# Reading the interface between a nanobody and a tRNA methyltransferase

The target is tRNA1(Val) (adenine(37)-N6)-methyltransferase from Pasteurellaceae: MSGFQFKQFNVQHDHCAMKVGTDSILLGAWVALAQVRSVLDMGCGSGLLALMAAQRLSQHYASEQDKNYRISAIEIDPAAAQQAQQNVRRSKWADKIQVVQQDLTAFAADTNARFDLIVANPPYFAAGVACRDLTRQTARYATPENSHLHWLQLAQKMLNPNGRIAFVLPFEAAEQLLQQLEHTALCCTKRTEVITKQGKPPQRLLVEFRLAKSAVRPLTVNEQITIYQRDNRYHQDFIDLTKAFYLKF

The starting binder is a nanobody (VHH) of 121 residues: QVQLVETGGGLVQPGGSLRLSCTASGFTFGKSGMNWVRQAPGKGLEWLSSIYPVFDFTLYADSVKGRFTISRDNAKNTLYLQMNSLQPDDTAVYFCAKSVVEGDQPLLAYWGQGTQVTVSS

Here is the predicted structure of the unmutated complex.
């Protein structure tokens, strides 16, 4: 049995194509929660992002009179969706998280639900022959339905007017997606480079999108997070961001 | 090259309706964000409405919400603006515009020449 133990919950991922990884943990810890009461986890896999959102939202509203929030977690793969449901059922927040096994495009077409926060660690899509050297079975050729732009457009349809969308992507894939925003009503409001080891180039981007206002475009907030110092100890950036989750922080 | 041509403007009485058209060429119309913008006499540009691919996702400025409807026909490469309940302060030159990305932000880079709409008794 393969899994990961956090301070307040456990995630098993034996039946998920993507295992618990640093990218999802960074995303889940990084997203802003101001005025968030409804969350969508697109392609939830093991349910990690949904569980992280539940932990953070429960604490965020702990001293408020209205403590309600809801989280929807959508996954197309039956085995992964079942494992996400099991992880949710074992957690403290089983009554706040609904796991739905469904195709994302069909879900977006059928739902009238709108969300304050939409999060995704989408599958990595191969863009051509040179990208066919796949070491994991979850990577796929880009199609209209299997592209980062398509996932962003699905999120856009389900976004509340003042809501936000947050993705974690490989650096180059994120840069390419940012060049395609003309196909959306969105602008990038926050861009955080993820540097695996101090002194190295960024390997990932954390990106936040909001619906664009036509009159004045907000400046994108640019930040960096480093995971390891040069001596392979955890960098304070990573410790500060993730200490509510990792047992050893 | 990108070309946008607006038609359908004219004189209309208060409370009346007009339908504007924008014929597009030089790009993949159905995959682009398309916009309506107006400029009233002596005023700056005012964004009115946008339409985007995947489910024809639409947005409206508060000043026109409920009165104006953006739509498109991808087979004809044509963008529409149905304007109902027109009032004198809707008098303006109306432009269609295409979104592009510059840096990491979308902006309106390609514009038509505009069509005049005049609302008066």
């Amino acid at each position: 049995m393969s899994g990961f133990q956090f301070k307040q919950f456990n995630v098993q991922h034996d039946h998920c194509a993507m295992k618990v990884g640093t990218d999802s943990i960074l995303l889940g810890a990084w997203v802003a929660l101001a005025q968030v009461r409804s969350v969508l986890d697109m392609g939830c896999g093991s349910g990690l992002l949904a569980l992280m959102a539940a932990q953070r939202l429960s604490q965020h509203y702990a001293s408020e009179q209205d403590k309600n929030y809801r989280i929807s977690a959508i996954e197309i793969d039956p085995a992964a969706a079942q494992q996400a449901q099991q992880n949710v059922r074992r957690s403290k927040w089983a009554d706040k998280i609904q796991v739905v096994q469904q195709d994302l495009t069909a879900f977006a077409a059928d739902t009238n639900a709108r969300f304050d926060l939409i999060v995704a660690n989408p599958p990595y899509f191969a863009a051509g022959v040179a990208c066919r050297d796949l070491t994991r079975q979850t990577a796929r050729y880009a199609t209209p339905e299997n592209s980062h732009l398509h996932w962003l457009q699905l999120a856009q349809k389900m976004l509340n007017p003042n809501g936000r969308i947050a993705f974690v992507l490989p650096f180059e894939a994120a840069e390419q997606l940012l060049q395609q925003l003309e196909h959306t009503a969105l602008c990038c409001t926050k861009r955080t480079e993820v540097i695996t080891k101090q002194g190295k180039p960024p390997q990932r981007l954390l990106v936040e999108f909001r619906l664009a206002k036509s009159a004045v475009r907000p400046l994108t907030v640019n930040e960096q997070i480093t995971i390891y110092q040069r001596d392979n100890r955890y960098h304070q950036d990573f410790i500060d961001l993730t200490k509510a989750f990792y047992l050893k922080f | 090259q990108v070309q946008l041509v607006e038609t359908g403007g004219g004189l209309v009485q208060p409370g009346g309706s007009l339908r504007l058209s924008c014929t597009a060429s030089g790009f993949t119309f159905g995959k682009s964000g398309m916009n309506w913008v107006r400029q009233a006499p002596g005023k700056g540009l005012e964004w009115l409405s946008s339409i985007y691919p995947v489910f024809d996702f639409t947005l409206y400025a508060d000043s026109v919400k409920g009165r104006f409807t953006i739509s498109r026909d991808n087979a004809k490469n044509t963008l529409y603006l149905q304007m109902n309940s027109l009032q004198p302060d809707d008098t303006a030159v109306y432009f269609c515009a295409k979104s592009v990305v510059e840096g990491d932000q979308p902006l309106l880079a390609y514009w038509g020449q505009g069509t005049q709409v005049t609302v008066s008794s």

Residues are numbered sequentially along each chain, without an antibody numbering scheme. All structures here are computed, as is every verdict on whether an edit helps, harms or preserves binding; nothing is measured.

The site centers on a target loop running from Leu181 to Ala185. The binder's CDR1 meets this loop through backbone hydrogen bonds. To one side, CDR2 covers the loop's end and a helical surface that includes target Gln153 and Lys157. To the other, CDR3 stretches from target Leu178 and Gln179 across to Cys188 and Thr220. Each mutant is compared with its parent, the best design up to that point.

## CDR1 and CDR2 at the central loop

The mutant S32G+G33D is predicted to bind worse than its parent. In the parent, binder Ser32 only grazes target Glu182 and His183, while binder Gly33 forms a main-chain hydrogen bond with the Glu182 backbone. The mutant cannot be placed reliably, so any explanation is an inference. Aspartate may crowd this close approach and repel the glutamate, and a new glycine may loosen CDR1.

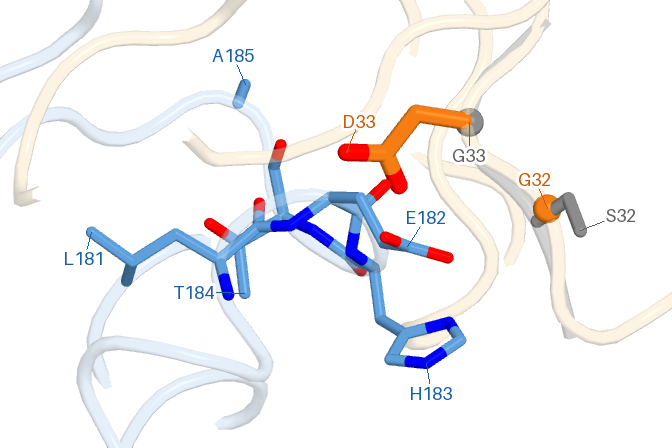
S32G+G33D is overlaid on the parent's pose beside target Glu182 and His183, with old side chains in gray, new ones in orange and target residues in blue. These views use one predicted model apiece and draw its polar contacts as dashes; the text goes by what most predictions agree on, which may be fewer bonds.

With K31Y+V54T, the modelled association seems to deteriorate. Binder Lys31 has a backbone hydrogen bond to target His183, and binder Val54 rests against target Gln153. Threonine keeps valine's shape but is more polar, while tyrosine brings a bulky ring to the loop. Either could be responsible, and the new contacts are uncertain.

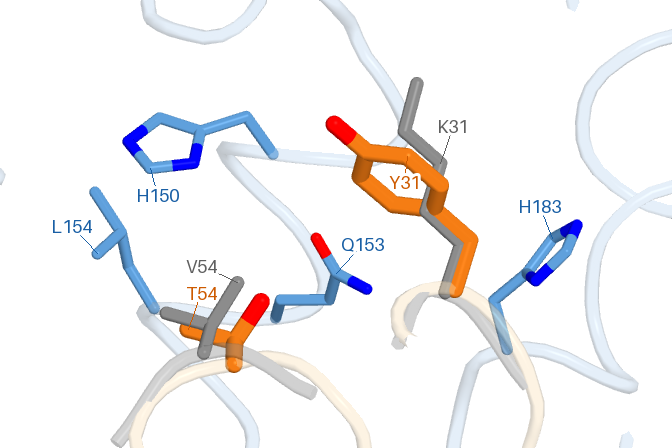
K31Y+V54T is overlaid on the parent's pose near target His150, Gln153, Leu154 and His183.

When Y52G+L59Y is applied, binding is expected to weaken. Binder Tyr52 lies across target His183, Thr184 and Ala185 and hydrogen-bonds to the Thr184 backbone, and binder Leu59 also touches Ala185. No dependable structure emerges, but glycine plainly removes the ring covering the loop, and a larger residue at 59 may be unable to replace it.

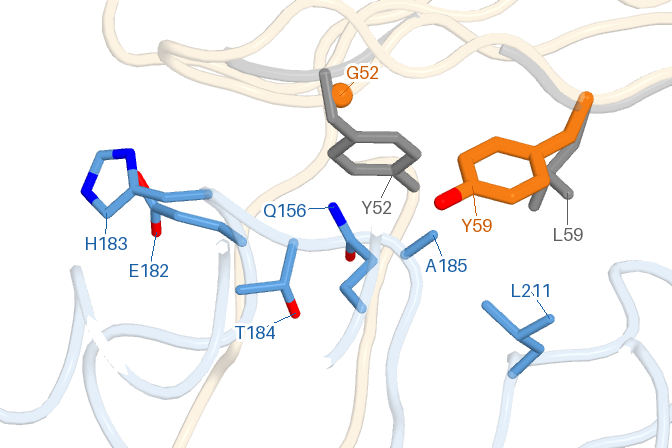
Y52G+L59Y is superimposed on the parent's pose near target His183, Thr184, Ala185 and Leu211.

The binder is next changed by Y52F+V54F, and predicted binding is enhanced. Binder Phe52 retains target Thr184 and Ala185 but gives up the hydrogen bond and the contact with His183. Where binder Val54 reached only target Gln153, Phe54 spans His150, Gln153 and Leu154. This broader coverage of the helix plausibly explains the gain, although the edits are not tested separately.

Nearby, binder Pro53 leaves target His183, and binder Phe55 leaves target Ala109 and Leu154. Binder Trp47 and Leu59 gain target Ala215 and Leu211, respectively, and binder Glu102 adds a backbone hydrogen bond to target Arg217. This mutant becomes the parent.

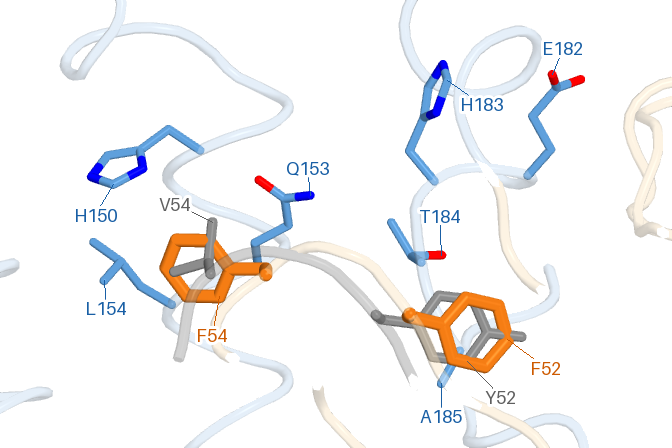
Y52F+V54F is shown with target His150, Gln153, Leu154, Thr184 and Ala185.

## The aromatic face of CDR2

The F52W+L108I mutant is computed to be a far worse binder than the parent. Binder Phe52 fits against target Thr184 and Ala185, and binder Leu108, in CDR3, against target Ala215. The mutant's arrangement is unresolved. An indole may be too large for the space beside the loop, or isoleucine's branch near the backbone may disturb CDR3.

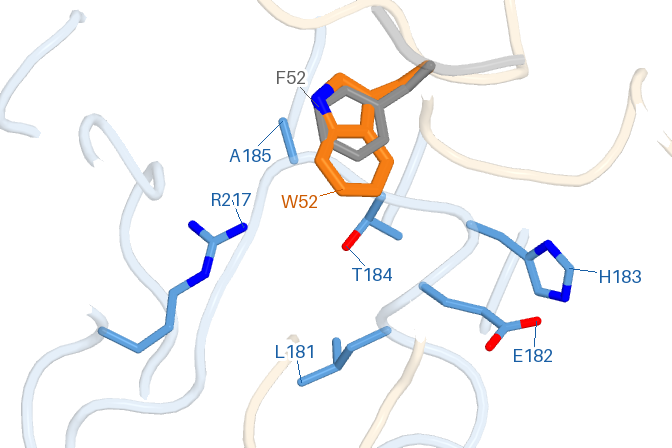
F52W is shown with target Leu181 through Ala185 and Arg217.

F57T ranks far below the parent in predicted binding. The binder's Phe57 ring contacts target Gln156, Ala185 and Leu211, linking the helix, the central loop and a strand. Threonine cannot be positioned with confidence, but it is probably too short and polar to bridge them. As a lone edit, it ties the loss directly to position 57.

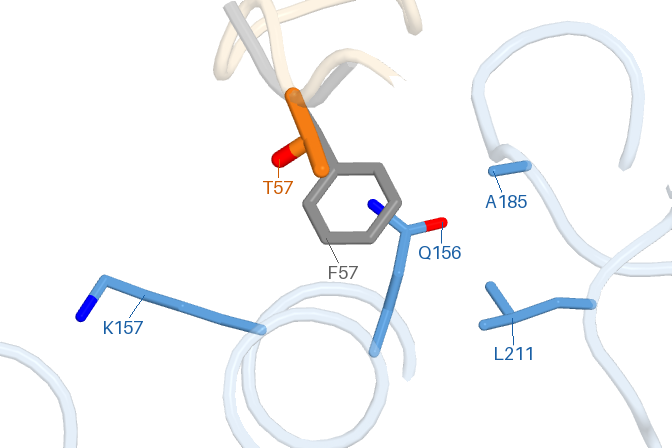
F57T is overlaid on the parent's pose among target Gln156, Lys157, Ala185 and Leu211.

## CDR3 and its neighboring loops

With K31H+G103Y, the computed association deteriorates sharply. In the parent, binder Lys31 keeps its backbone hydrogen bond to target His183, and binder Gly103 just brushes target Arg217. These light contacts do not explain so large a loss, and the mutant has no trustworthy pose. One possibility is that glycine permits a CDR3 turn that tyrosine cannot adopt.

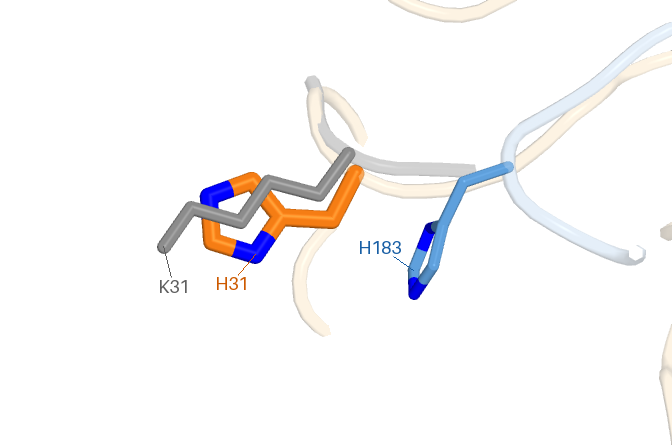
K31H is superimposed on the parent's pose beside target His183.

When F52Y+Q105Y is applied, binding is predicted to weaken greatly. Binder Gln105 hydrogen-bonds to target Thr220 and the Cys188 backbone while lying against Cys188 and Pro218. The new contacts are unknown, but tyrosine cannot reproduce an amide's donor and acceptor geometry. Since the starting binder accommodates Tyr52, suspicion falls mainly on Q105Y.

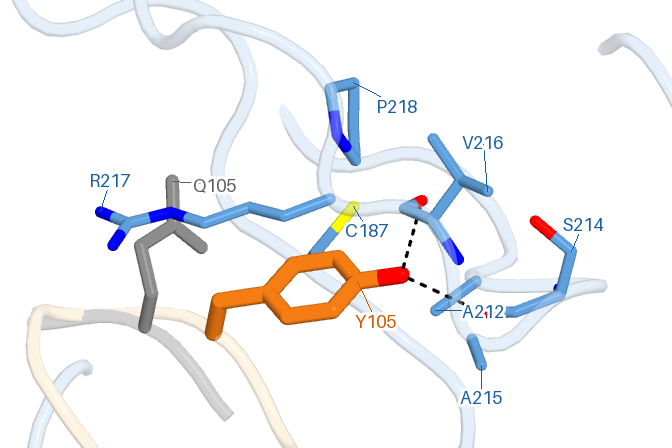
Q105Y is shown near target Cys187, Ala215, Arg217 and Pro218.

The single edit S99Y brings a severe impairment of predicted binding. Binder Ser99 makes only marginal contact with target Glu182, so there is little direct interaction to lose. Although the mutant's placement is unreliable, a reasonable inference is that the base of CDR3 lacks room for a ring.

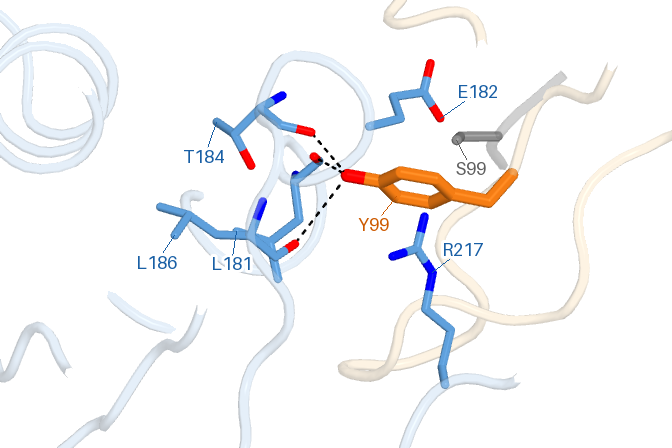
S99Y is shown near target Leu181, Glu182, Thr184, Leu186 and Arg217.

The F54W+D104L mutant is modelled as a much poorer binder than the parent. Binder Asp104 touches target Leu178 and sits near the like charge of Glu175, so leucine looks chemically reasonable, yet no convincing complex results. Aspartate may help shape CDR3, or tryptophan may overfill the helical patch occupied by binder Phe54. The paired edits leave the cause open.

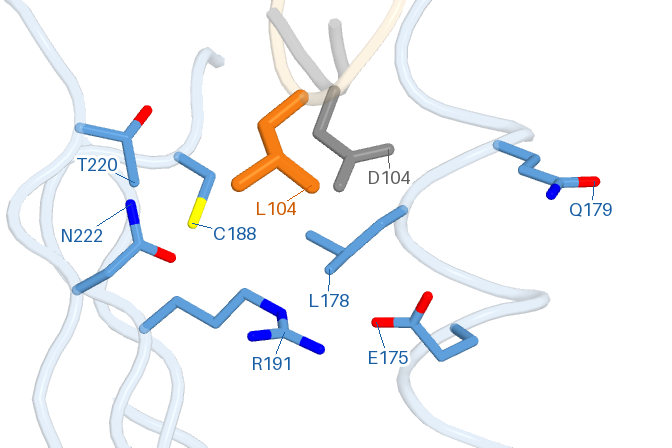
D104L is shown near target Glu175, Leu178, Gln179 and Arg191.

## CDR3 beside target Arg217 and Glu182

Set against the parent, L107V is predicted to bind better. Binder Leu107 hardly reaches target Arg217, whereas Val107 settles against it. A shorter side chain can thus make the closer contact, perhaps because it lets the loop sit more snugly along the arginine. L107V is carried forward.

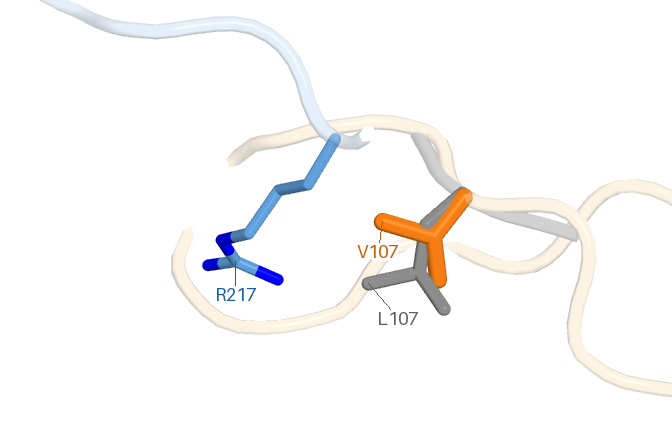
L107V is shown beside target Arg217.

With V100H, the modelled association seems to hold at about the same level. Binder Val100 only skims target Glu182. His100 hydrogen-bonds to it, and binder Ser99 now rests against it too. The new bond may merely repay the cost of stripping water from the polar groups. The parent is retained.

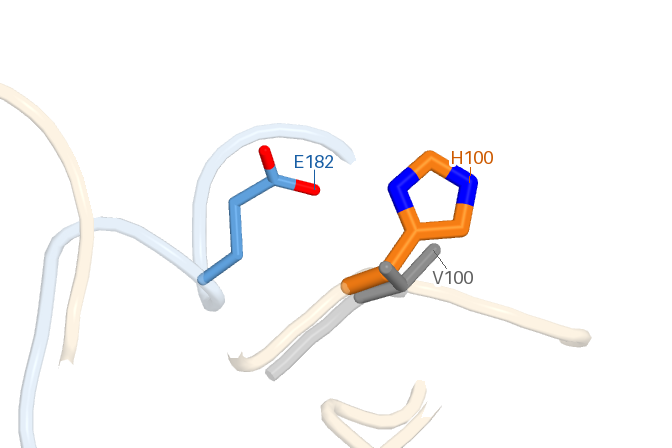
V100H is shown beside target Glu182.

When F54N+V101R is applied, binding is expected to weaken markedly. Binder Val101 nestles against target Gln179, Leu181 and Glu182, with a backbone hydrogen bond to Glu182. Arginine may be too long for this niche despite its complementary charge, while asparagine at binder position 54 removes the ring covering the helix. The mutant has no clear pose, and the two effects cannot be separated.

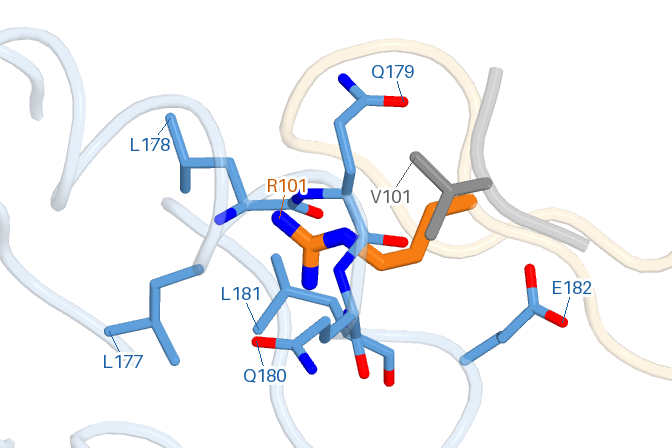
V101R is overlaid on the parent's pose near target Gln179, Leu181 and Glu182.

The binder is changed by F52Y+V100K, and what follows is enhanced predicted binding. Binder Tyr52 recovers target His183 and the hydrogen bond to the Thr184 backbone. Binder Lys100, like valine before it, scarcely contacts target Glu182, though it could attract that residue at a distance. Either edit may contribute. Elsewhere, binder Phe55 regains target Ala109, binder Leu59 trades target Ala185 for Lys213, and binder Lys31 loses its bond to target His183. Both edits are kept.

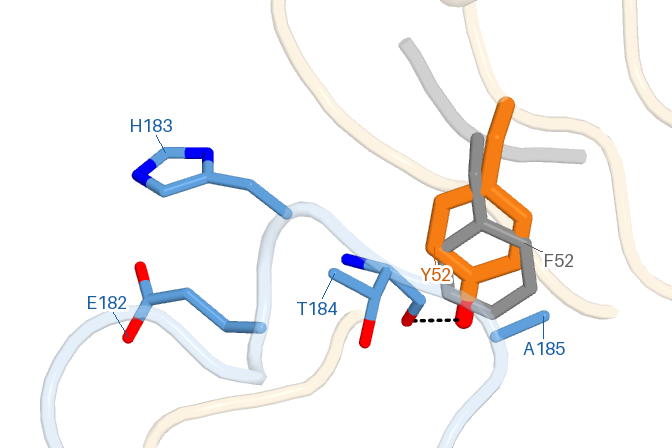
F52Y is shown with target Glu182, His183, Thr184 and Ala185.

## The interface as a whole

The best design carries V54F+V100K+L107V relative to the start, with position 52 back at tyrosine. It is predicted to bind far better than the starting nanobody, and its interface is modelled with confidence.

Its sequence is: QVQLVETGGGLVQPGGSLRLSCTASGFTFGKSGMNWVRQAPGKGLEWLSSIYPFFDFTLYADSVKGRFTISRDNAKNTLYLQMNSLQPDDTAVYFCAKSKVEGDQPVLAYWGQGTQVTVSS

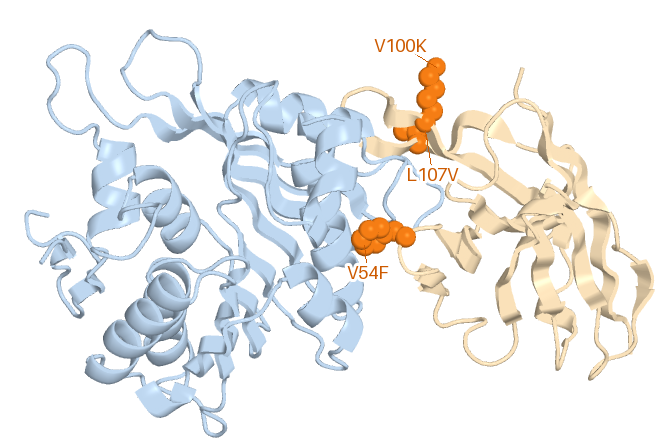
The whole complex shows the target in pale blue and the binder in pale orange, with side chains that differ from the start as orange spheres.

The predictions favor an aromatic CDR2. Binder Tyr52 covers the target's central loop and bonds to its backbone, Phe54 covers the helix around target Gln153, and Phe57 bridges target Gln156, Ala185 and Leu211. Binder Phe55 and Leu59 extend this surface. Of these positions, only 57 is tested alone.

In CDR3, the predictions favor compact nonpolar residues at Val101, Pro106 and Val107, together with an amide at Gln105 that bonds to target Cys188 and Thr220. Binder position 100, beside target Glu182, is more permissive and accommodates valine, histidine or lysine.

The clearest things to avoid in the binder are a small polar residue at 57 and a large ring at 99. Paired edits also argue, less directly, against tryptophan at 52 or 54, loss of the ring at 52, small polar residues at 54, and replacement of Gly33, Val101, Gly103 or Gln105. Overall, the models favor single aromatic rings across the target's helix and loop, with small side chains where the binder's backbone comes close.